The target is thioredoxin from Ligilactobacillus.

Target sequence: MAVNLTAKNFETETQDGLVMVDFWADWCQPCKMLNPILEQLEDEFGNQIKFAKVDVEKQMELAEKFGIQNIPAQILFIDGQAKEKVTGYKPKAQFEKYLTKKIADYQAED

Starting nanobody, numbered sequentially along the chain like the target: QVQLVESGGGLVQAGDSLRLSCAASGRTSRYKFSGWFRQALGKEREFVAVINLGGGSTYYTDSVKGRFTISRDNAKNTVYLQMNSLKPEDTAVYYCARTPYISSDNGSFGERSAYWGQGTQVTVSS

In silico complex, binder last:
């Protein structure tokens, strides 16, 4: 189950390991279409990647900090460092390829 | 705070053109998108057009494509809606808005994260 992020818990929840953060809003149709894909990805990768969500309507300053304009958007955090931002609806396979590579790279580092 | 002032509405005949303006003031840096909604009597407010003030990309609802053009003058912090070939069906109160986020598929956005103007009436008689 994805963690809901706020300005208060963001640093704590994202500072260690791999954290996939989804920026969404309730009026955003492609955000809703992406939800089942993100759930399937969490089932597949949840032991290796923490999944988290930011409601941009409630967390405007947090969304602004990461330059969120078009939603849905996802950012992978690695040990607190924001990586590539992905915007718009994407098929599951695209996320699987990306996350598989990032997990492999992370595990290879000492 | 952001303040938005619309102008340019009025009463015109079918086939005429109008140009609406929306001047913004205040702290607008977060609000990178500007757009127009309209509300006809007895109907829900509907999306018309939006522009990305940075890159200039635009989105339009299907019923206005080819007739309406949204544009910007960033130096004046002003956005325009050029409405050509007006139809009675275009009769509505037109609201301009500024928003930080849009949906990636069609440019629509939520009311809560946006600033809105007071609206300007456009009436198109047959």
């Amino acid at each position: 189950m994805a963690v809901n992020l706020t300005a208060k818990n963001f640093e704590t929840e994202t500072q260690d390991g791999l954290v996939m953060v989804d920026f969404w809003a309730d009026w955003c149709q492609p955000c809703k279409m992406l939800n089942p894909i993100l759930e399937q990805l969490e089932d597949e990768f949840g032991n290796q990647i923490k999944f988290a969500k930011v409601d941009v309507e409630k967390q405007m300053e947090l969304a602004e900090k990461f330059g969120i304009q078009n939603i849905p958007a996802q950012i992978l955090f690695i040990d607190g460092q924001a990586k590539e931002k992905v915007t718009g609806y994407k098929p599951k396979a695209q996320f699987e390829k990306y996350l598989t590579k990032k997990i492999a790279d992370y595990q290879a580092e000492d | 705070q952001v303040q938005l002032v619309e102008s340019g509405g009025g009463l015109v005949q079918a086939g005429d053109s109008l140009r609406l303006s929306c001047a913004a003031s205040g702290r607008t840096s977060r609000y990178k998108f500007s757009g127009w909604f309209r509300q006809a009597l007895g109907k829900e407010r509907e999306f018309v057009a939006v522009i990305n003030l940075g890159g200039g990309s635009t989105y339009y609802t299907d019923s206005v494509k080819g007739r309406f053009t949204i544009s910007r003058d960033n130096a004046k912090n002003t956005v325009y809606l050029q409405m050509n070939s007006l139809k009675p069906e275009d009769t509505a109160v037109y609201y301009c808005a500024r928003t930080p986020y849009i949906s990636s598929d069609n440019g629509s956005f939520g009311e809560r994260s946006a600033y809105w103007g007071q609206g300007t009436q456009v009436t198109v008689s047959s």

All structures and binding effects here are computer predictions, not measurements.

## Trial 1: R112Y

We begin in the binder's CDR3 loop, where Arg112 forms a salt bridge with the target's Asp26. Here's what R112Y does to this binder: it lowers predicted affinity. The variant has no reliable pose, but tyrosine carries no positive charge, so losing the bridge is a likely cause. The starting design remains the current lead.

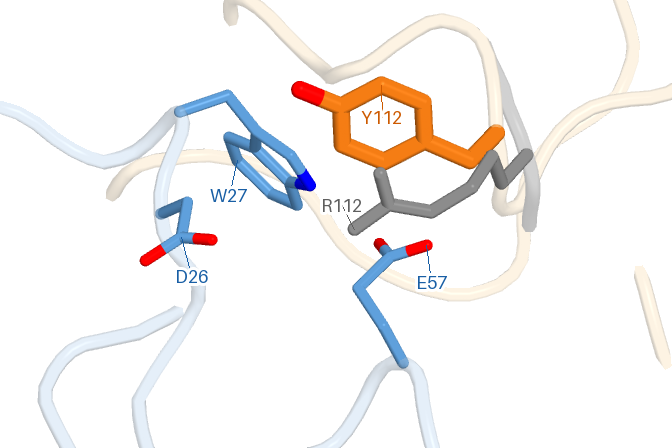
R112Y near the target's Asp26, Trp27 and Glu57, with the old side chain in gray, the new one in orange and target residues in blue. The close-ups each come from a single predicted structure, whose polar contacts are dashed; only those that persist from model to model count as bonds in the text.

## Trial 2: D105N and S108G

In CDR3, Asp105 rests against the target's Pro30, and Ser108 grazes its Trp27. If D105N and S108G are tested together, they should come out behind the current lead.

Both contacts survive, and the binder's Ser103 now packs against the target's Cys28 and Pro30. However, the binder's Ser104 loses its side-chain hydrogen bond to the target's Ile71 backbone. The loop may have shifted, though we can't say which swap is responsible.

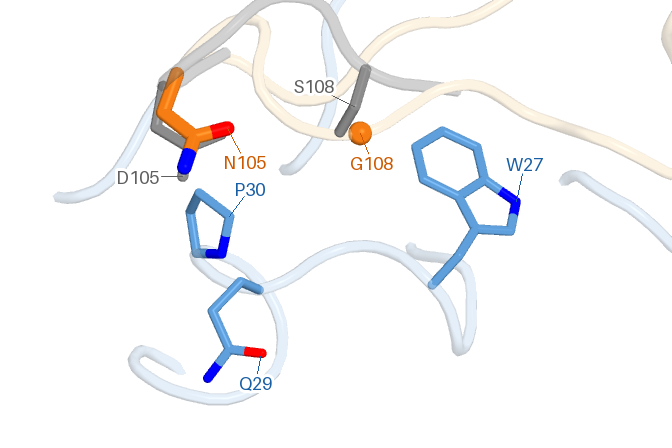
D105N and S108G near the target's Trp27, Gln29 and Pro30.

## Trial 3: R30F

Now, when it comes to R30F, which replaces a CDR1 arginine that packs and forms a salt bridge with the target's Glu64, predicted binding stays about where it was. Phenylalanine lies against the target's Met60 and Glu64. Either that packing compensates, or the bridge contributes little. The current lead stands.

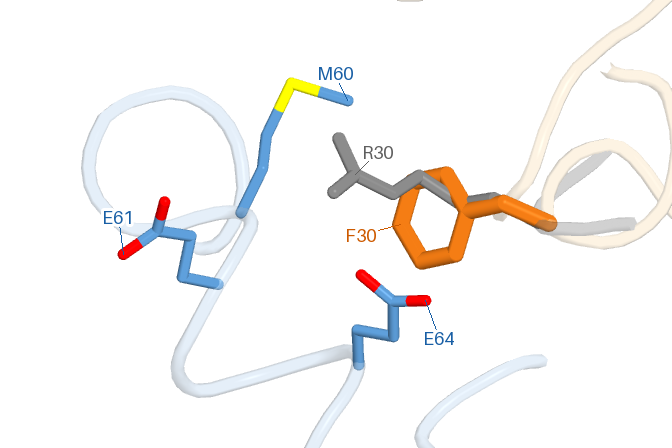
R30F beside the target's Met60, Glu61 and Glu64.

## Trial 4: G110R and S113D

Back in CDR3, Gly110 brushes the target's Trp27, while Ser113 hydrogen-bonds to its Glu57 through both backbone and side chain. G110R and S113D, applied together, yield a far looser predicted binder.

No convincing pose emerges. Aspartate may repel Glu57, or arginine may not fit where glycine sat; this pair doesn't separate the two.

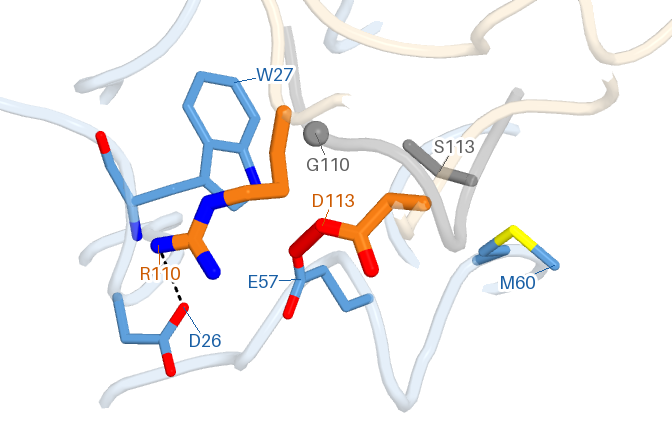
G110R and S113D near the target's Asp26, Trp27, Glu57 and Met60.

## Trial 5: F33S

Phe33, in CDR1, packs against the target's Gln69. Here's what F33S does: it sharply lowers predicted affinity. The binder can't be placed with confidence. Serine is much smaller, and the ring probably matters for covering Gln69, supporting the binder's own loops, or both.

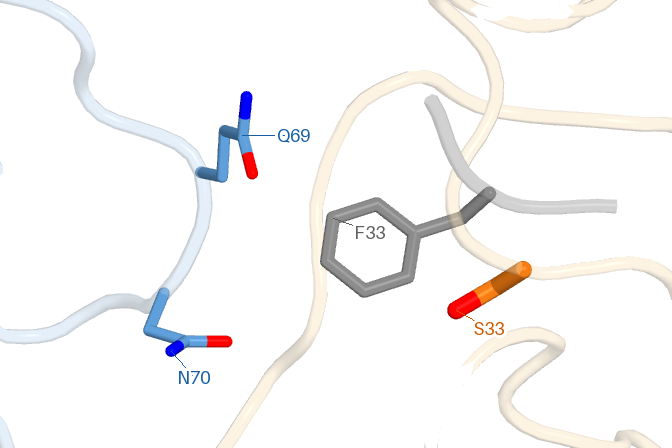
F33S beside the target's Gln69 and Asn70.

## Trial 6: S104G

Ser104, in CDR3, hydrogen-bonds to the target's Ile71 backbone with both its own backbone and its hydroxyl. If S104G is tested, it should fall behind the current lead.

The pose becomes uncertain. Glycine can still make backbone bonds, but having no side chain may leave this stretch too flexible to hold them.

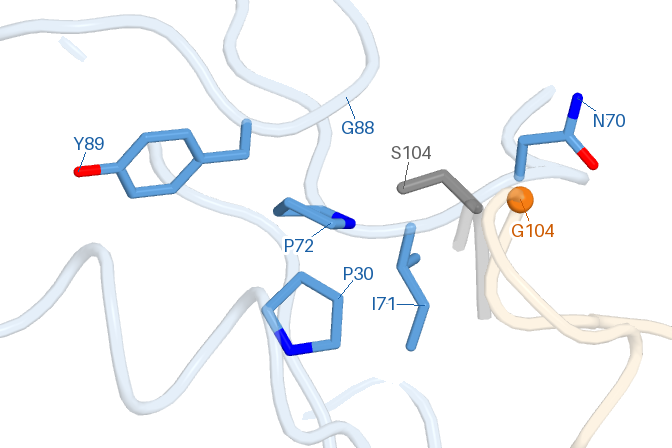
S104G among the target's Pro30, Asn70, Ile71 and Gly88.

## Trial 7: S104T and S108H

Take the same two CDR3 serines, Ser104 bonded to the target's Ile71 and Ser108 skimming its Trp27. When it comes to S104T with S108H, predicted binding is roughly unchanged.

Thr104 keeps the backbone bond, loses the side-chain one, and packs against the target's Asn70, Ile71 and Gly88. His108 still only skims Trp27, and the binder's Ile102 loses its packing on Asn70. Gains and losses may cancel, and we keep the current lead.

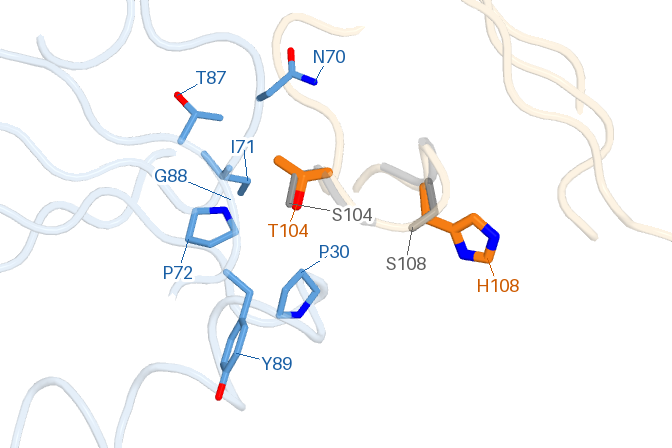
S104T and S108H, with the target's Pro30, Asn70, Ile71 and Gly88.

## Trial 8: S104E

We stay with Ser104 and its bonds to the target's Ile71. S104E, applied to this binder, yields a tighter predicted binder and becomes the current lead.

Glutamate preserves the backbone bond, hydrogen-bonds to the target's Asn70, and packs against Asn70, Thr87 and Gly88. Its longer reach and polar tip seem to more than repay the lost hydroxyl bond.

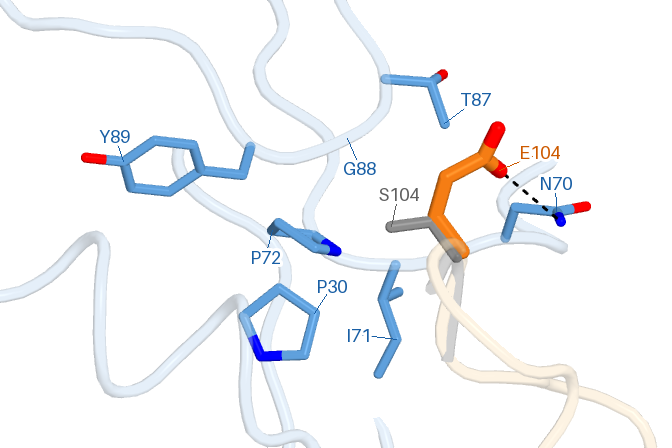
S104E among the target's Asn70, Ile71, Thr87 and Gly88.

## Trial 9: Y101F

Tyr101, in CDR3, nestles among the target's Trp27, Val56, Met60, Ala63 and Ile68, with its hydroxyl bonded to the Met60 backbone. Here's what Y101F does: it raises predicted affinity, so we carry it forward.

Phenylalanine keeps all that packing and gives up the hydrogen bond. In such a greasy pocket, stripping water from the hydroxyl probably costs more than the bond returns.

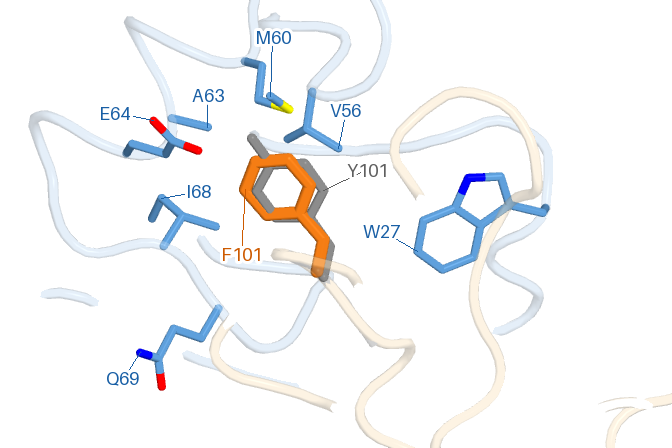
Y101F among the target's Trp27, Val56, Met60, Ala63 and Ile68.

## Trial 10: R30S

In the current lead, CDR1's Arg30 packs against the target's Met60 and Glu64 and forms a salt bridge with the latter. If R30S is tested, it should come out about level.

Serine makes just a hydrogen bond to Glu64. With arginine, phenylalanine and serine all faring alike, this position looks tolerant. We keep Arg30.

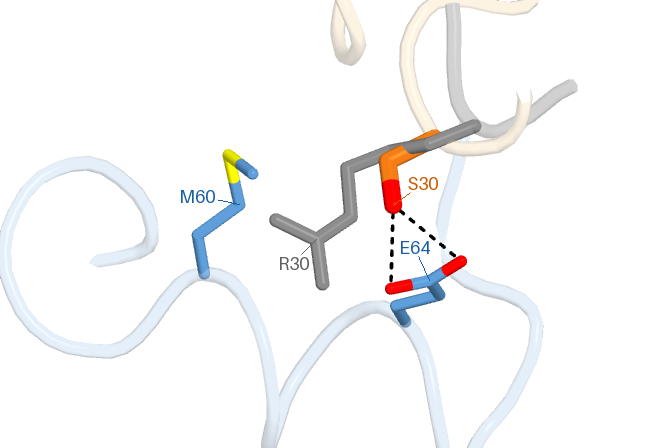
R30S beside the target's Met60 and Glu64.

## Trial 11: R30S and K32P

Along with Arg30 and its contacts to the target's Met60 and Glu64, consider CDR1's Lys32, which now only grazes the target's Gln69. When it comes to R30S with K32P, predicted binding gets better, and both swaps join the current lead.

Ser30 again bonds to Glu64, and Pro32 packs against Gln69. Since R30S alone changed little, proline likely supplies the gain, perhaps by stiffening the loop as well as making contact.

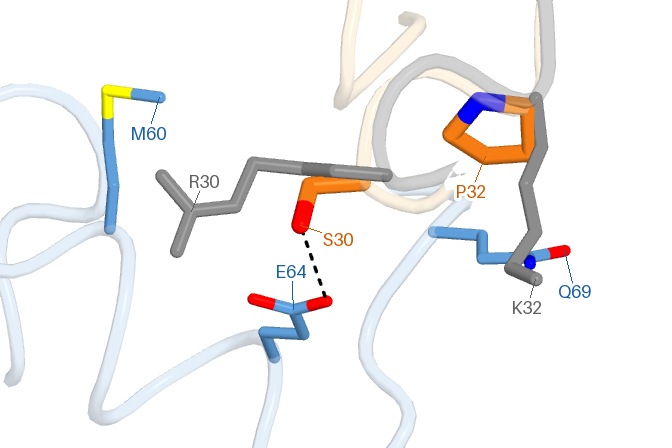
R30S and K32P near the target's Met60, Glu64 and Gln69.

## Trial 12: F101I and R112Y

In CDR3, Phe101 fills the hydrophobic pocket, and Arg112 now forms salt bridges with the target's Asp26 and Glu57. F101I and R112Y, applied together, yield a much looser predicted binder.

Ile101 touches the target's Val56, Met60, Gln69 and Ile71 but misses Trp27, Ala63 and Ile68. Tyr112 loses both bridges and only brushes Glu57. The binder's Tyr59 also loses its bond to the target's Asn70, and its Glu104 leaves Thr87. R112Y was unfavorable alone earlier, so we can't isolate isoleucine's cost.

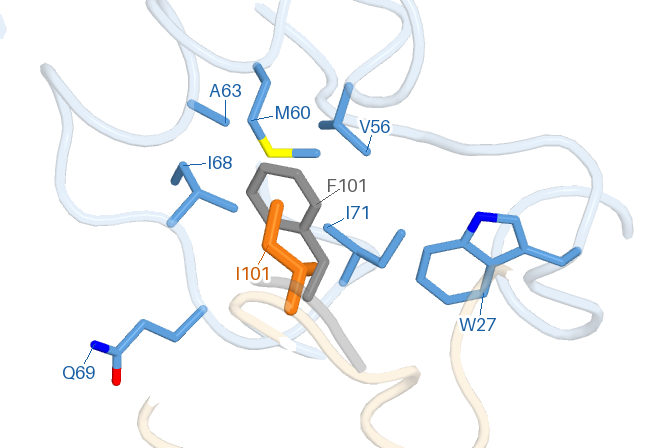
F101I among the target's Trp27, Val56, Met60, Gln69 and Ile71.

## Trial 13: S113K

Ser113, in CDR3, hydrogen-bonds to the target's Glu57. Here's what S113K does: it raises predicted affinity, giving us a new current lead.

Lysine trades that bond for packing along the target's Glu57 and Met60, and the binder's Phe101 gains contact with Gln69. Positive charge may also suit this acidic patch, although no salt bridge from the lysine appears.

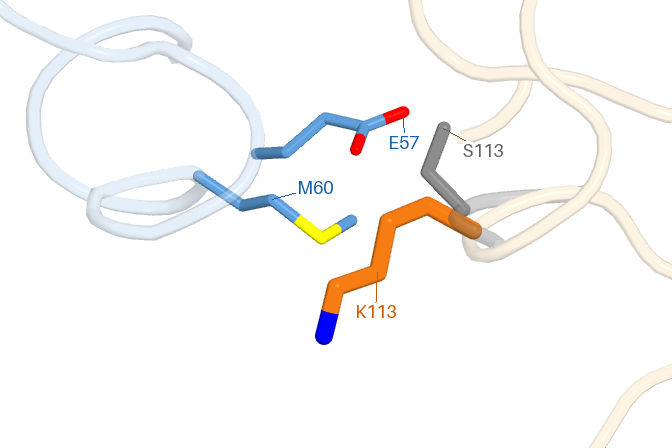
S113K beside the target's Glu57 and Met60.

## Trial 14: F101E and G110T

CDR3's Phe101 occupies the pocket and reaches the target's Gln69, while Gly110 lightly touches its Trp27 and Glu57. If F101E and G110T are tested together, they should land far behind the current lead.

There is no dependable pose. Burying a charge among hydrophobic residues is usually costly, but threonine may also distort or crowd the loop, so neither swap takes sole blame.

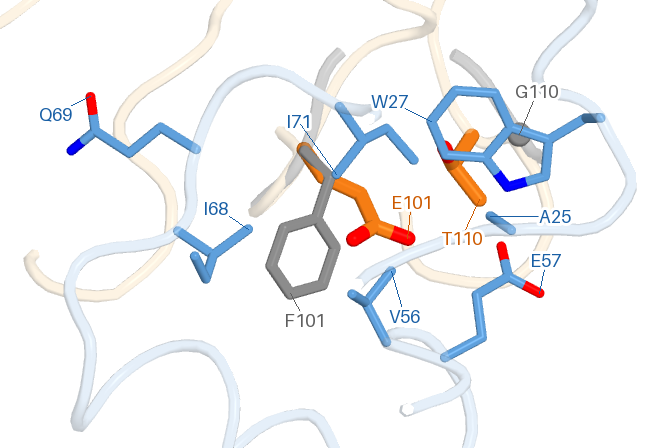
F101E and G110T laid onto the earlier design's pose, near the target's Trp27, Val56, Glu57 and Ile68.

## Trial 15: Y59N

Over in CDR2, Tyr59 hydrogen-bonds to the target's Asn70. When it comes to Y59N, predicted binding gets much worse. Asparagine holds no lasting contact with the target. It can form hydrogen bonds, but is probably too short to reach this partner.

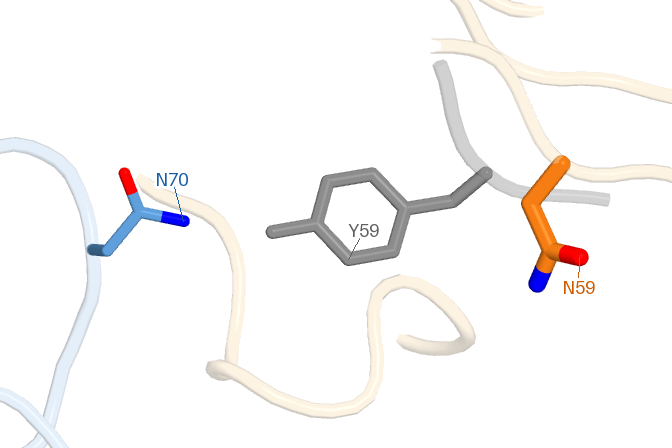
Y59N near the target's Asn70.

## Trial 16: S103F

Ser103, in CDR3, makes only glancing contact with the target's Trp27, Cys28, Pro30 and Ile71. S103F, applied to this binder, yields a far looser predicted binder.

The variant finds no trustworthy pose. Light contact needn't mean spare room: a ring here probably collides with the target and disturbs the backbone bonds on either side.

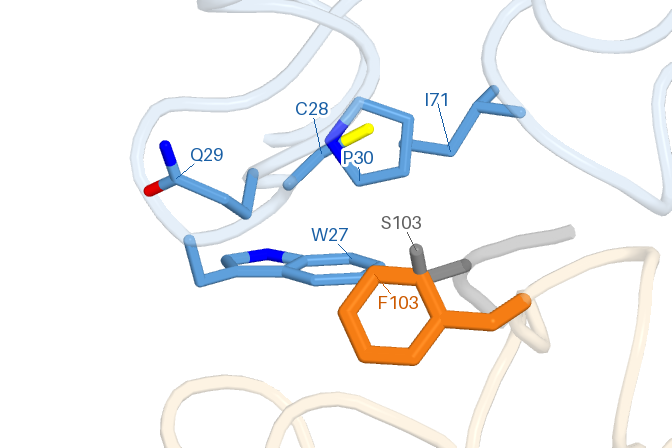
S103F near the target's Trp27, Cys28, Pro30 and Ile71.

## Trial 17: F33Y

We return to CDR1's Phe33, packed against the target's Gln69. Here's what F33Y does: it leaves predicted affinity about the same.

Tyrosine keeps the packing and adds a hydrogen bond to the target's Asn70, while the binder's Phe101 loses contact with Gln69. The ring seems to matter more than the hydroxyl, and we keep Phe33.

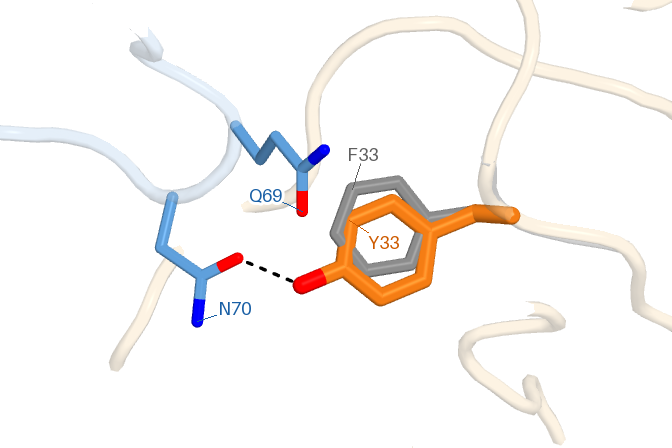
F33Y beside the target's Gln69 and Asn70.

## What this target wants

The best design carries R30S, K32P, Y101F, S104E and S113K. It has a confidently modelled interface and is predicted to bind far better than the start.

Final sequence: QVQLVESGGGLVQAGDSLRLSCAASGRTSSYPFSGWFRQALGKEREFVAVINLGGGSTYYTDSVKGRFTISRDNAKNTVYLQMNSLKPEDTAVYYCARTPFISEDNGSFGERKAYWGQGTQVTVSS

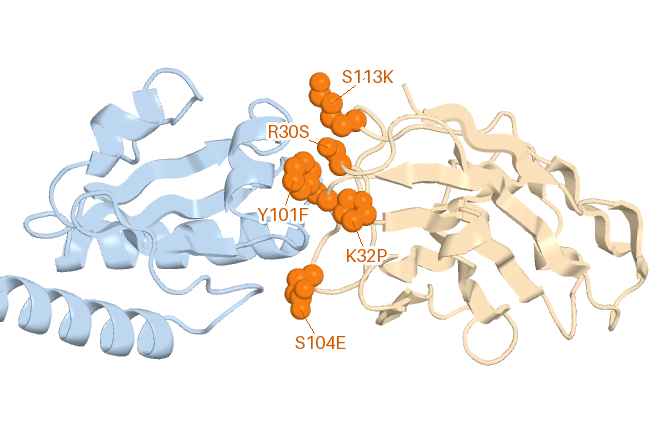
The final complex, with the target in pale blue, the binder in pale orange and the changed side chains as orange spheres.

The predictions favor a binder anchored by CDR3, with phenylalanine at 101 in the hydrophobic pocket formed by the target's Trp27, Val56, Met60, Ala63 and Ile68. Beside it, the binder's Ile102 and Glu104 pair backbones with the target's Gln69 to Ile71 stretch, and the glutamate reaches Asn70, Thr87 and Gly88. Position 103, between them, looks best kept small.

On the target's acidic side, they favor arginine at 112 against Asp26 and Glu57, and lysine at 113 along Glu57 and Met60. From the other loops, they favor proline at 32 and an aromatic ring at 33 against the target's Gln69, with tyrosine at 59 reaching Asn70. Position 30 is forgiving.

They argue against shrinking the binder's residue 33 or 59, putting glycine at 104, adding bulk at 103, or trading Arg112 for tyrosine. Isoleucine or glutamate at 101, aspartate at 113 and larger residues at 110 also look risky, though each appears only alongside another swap.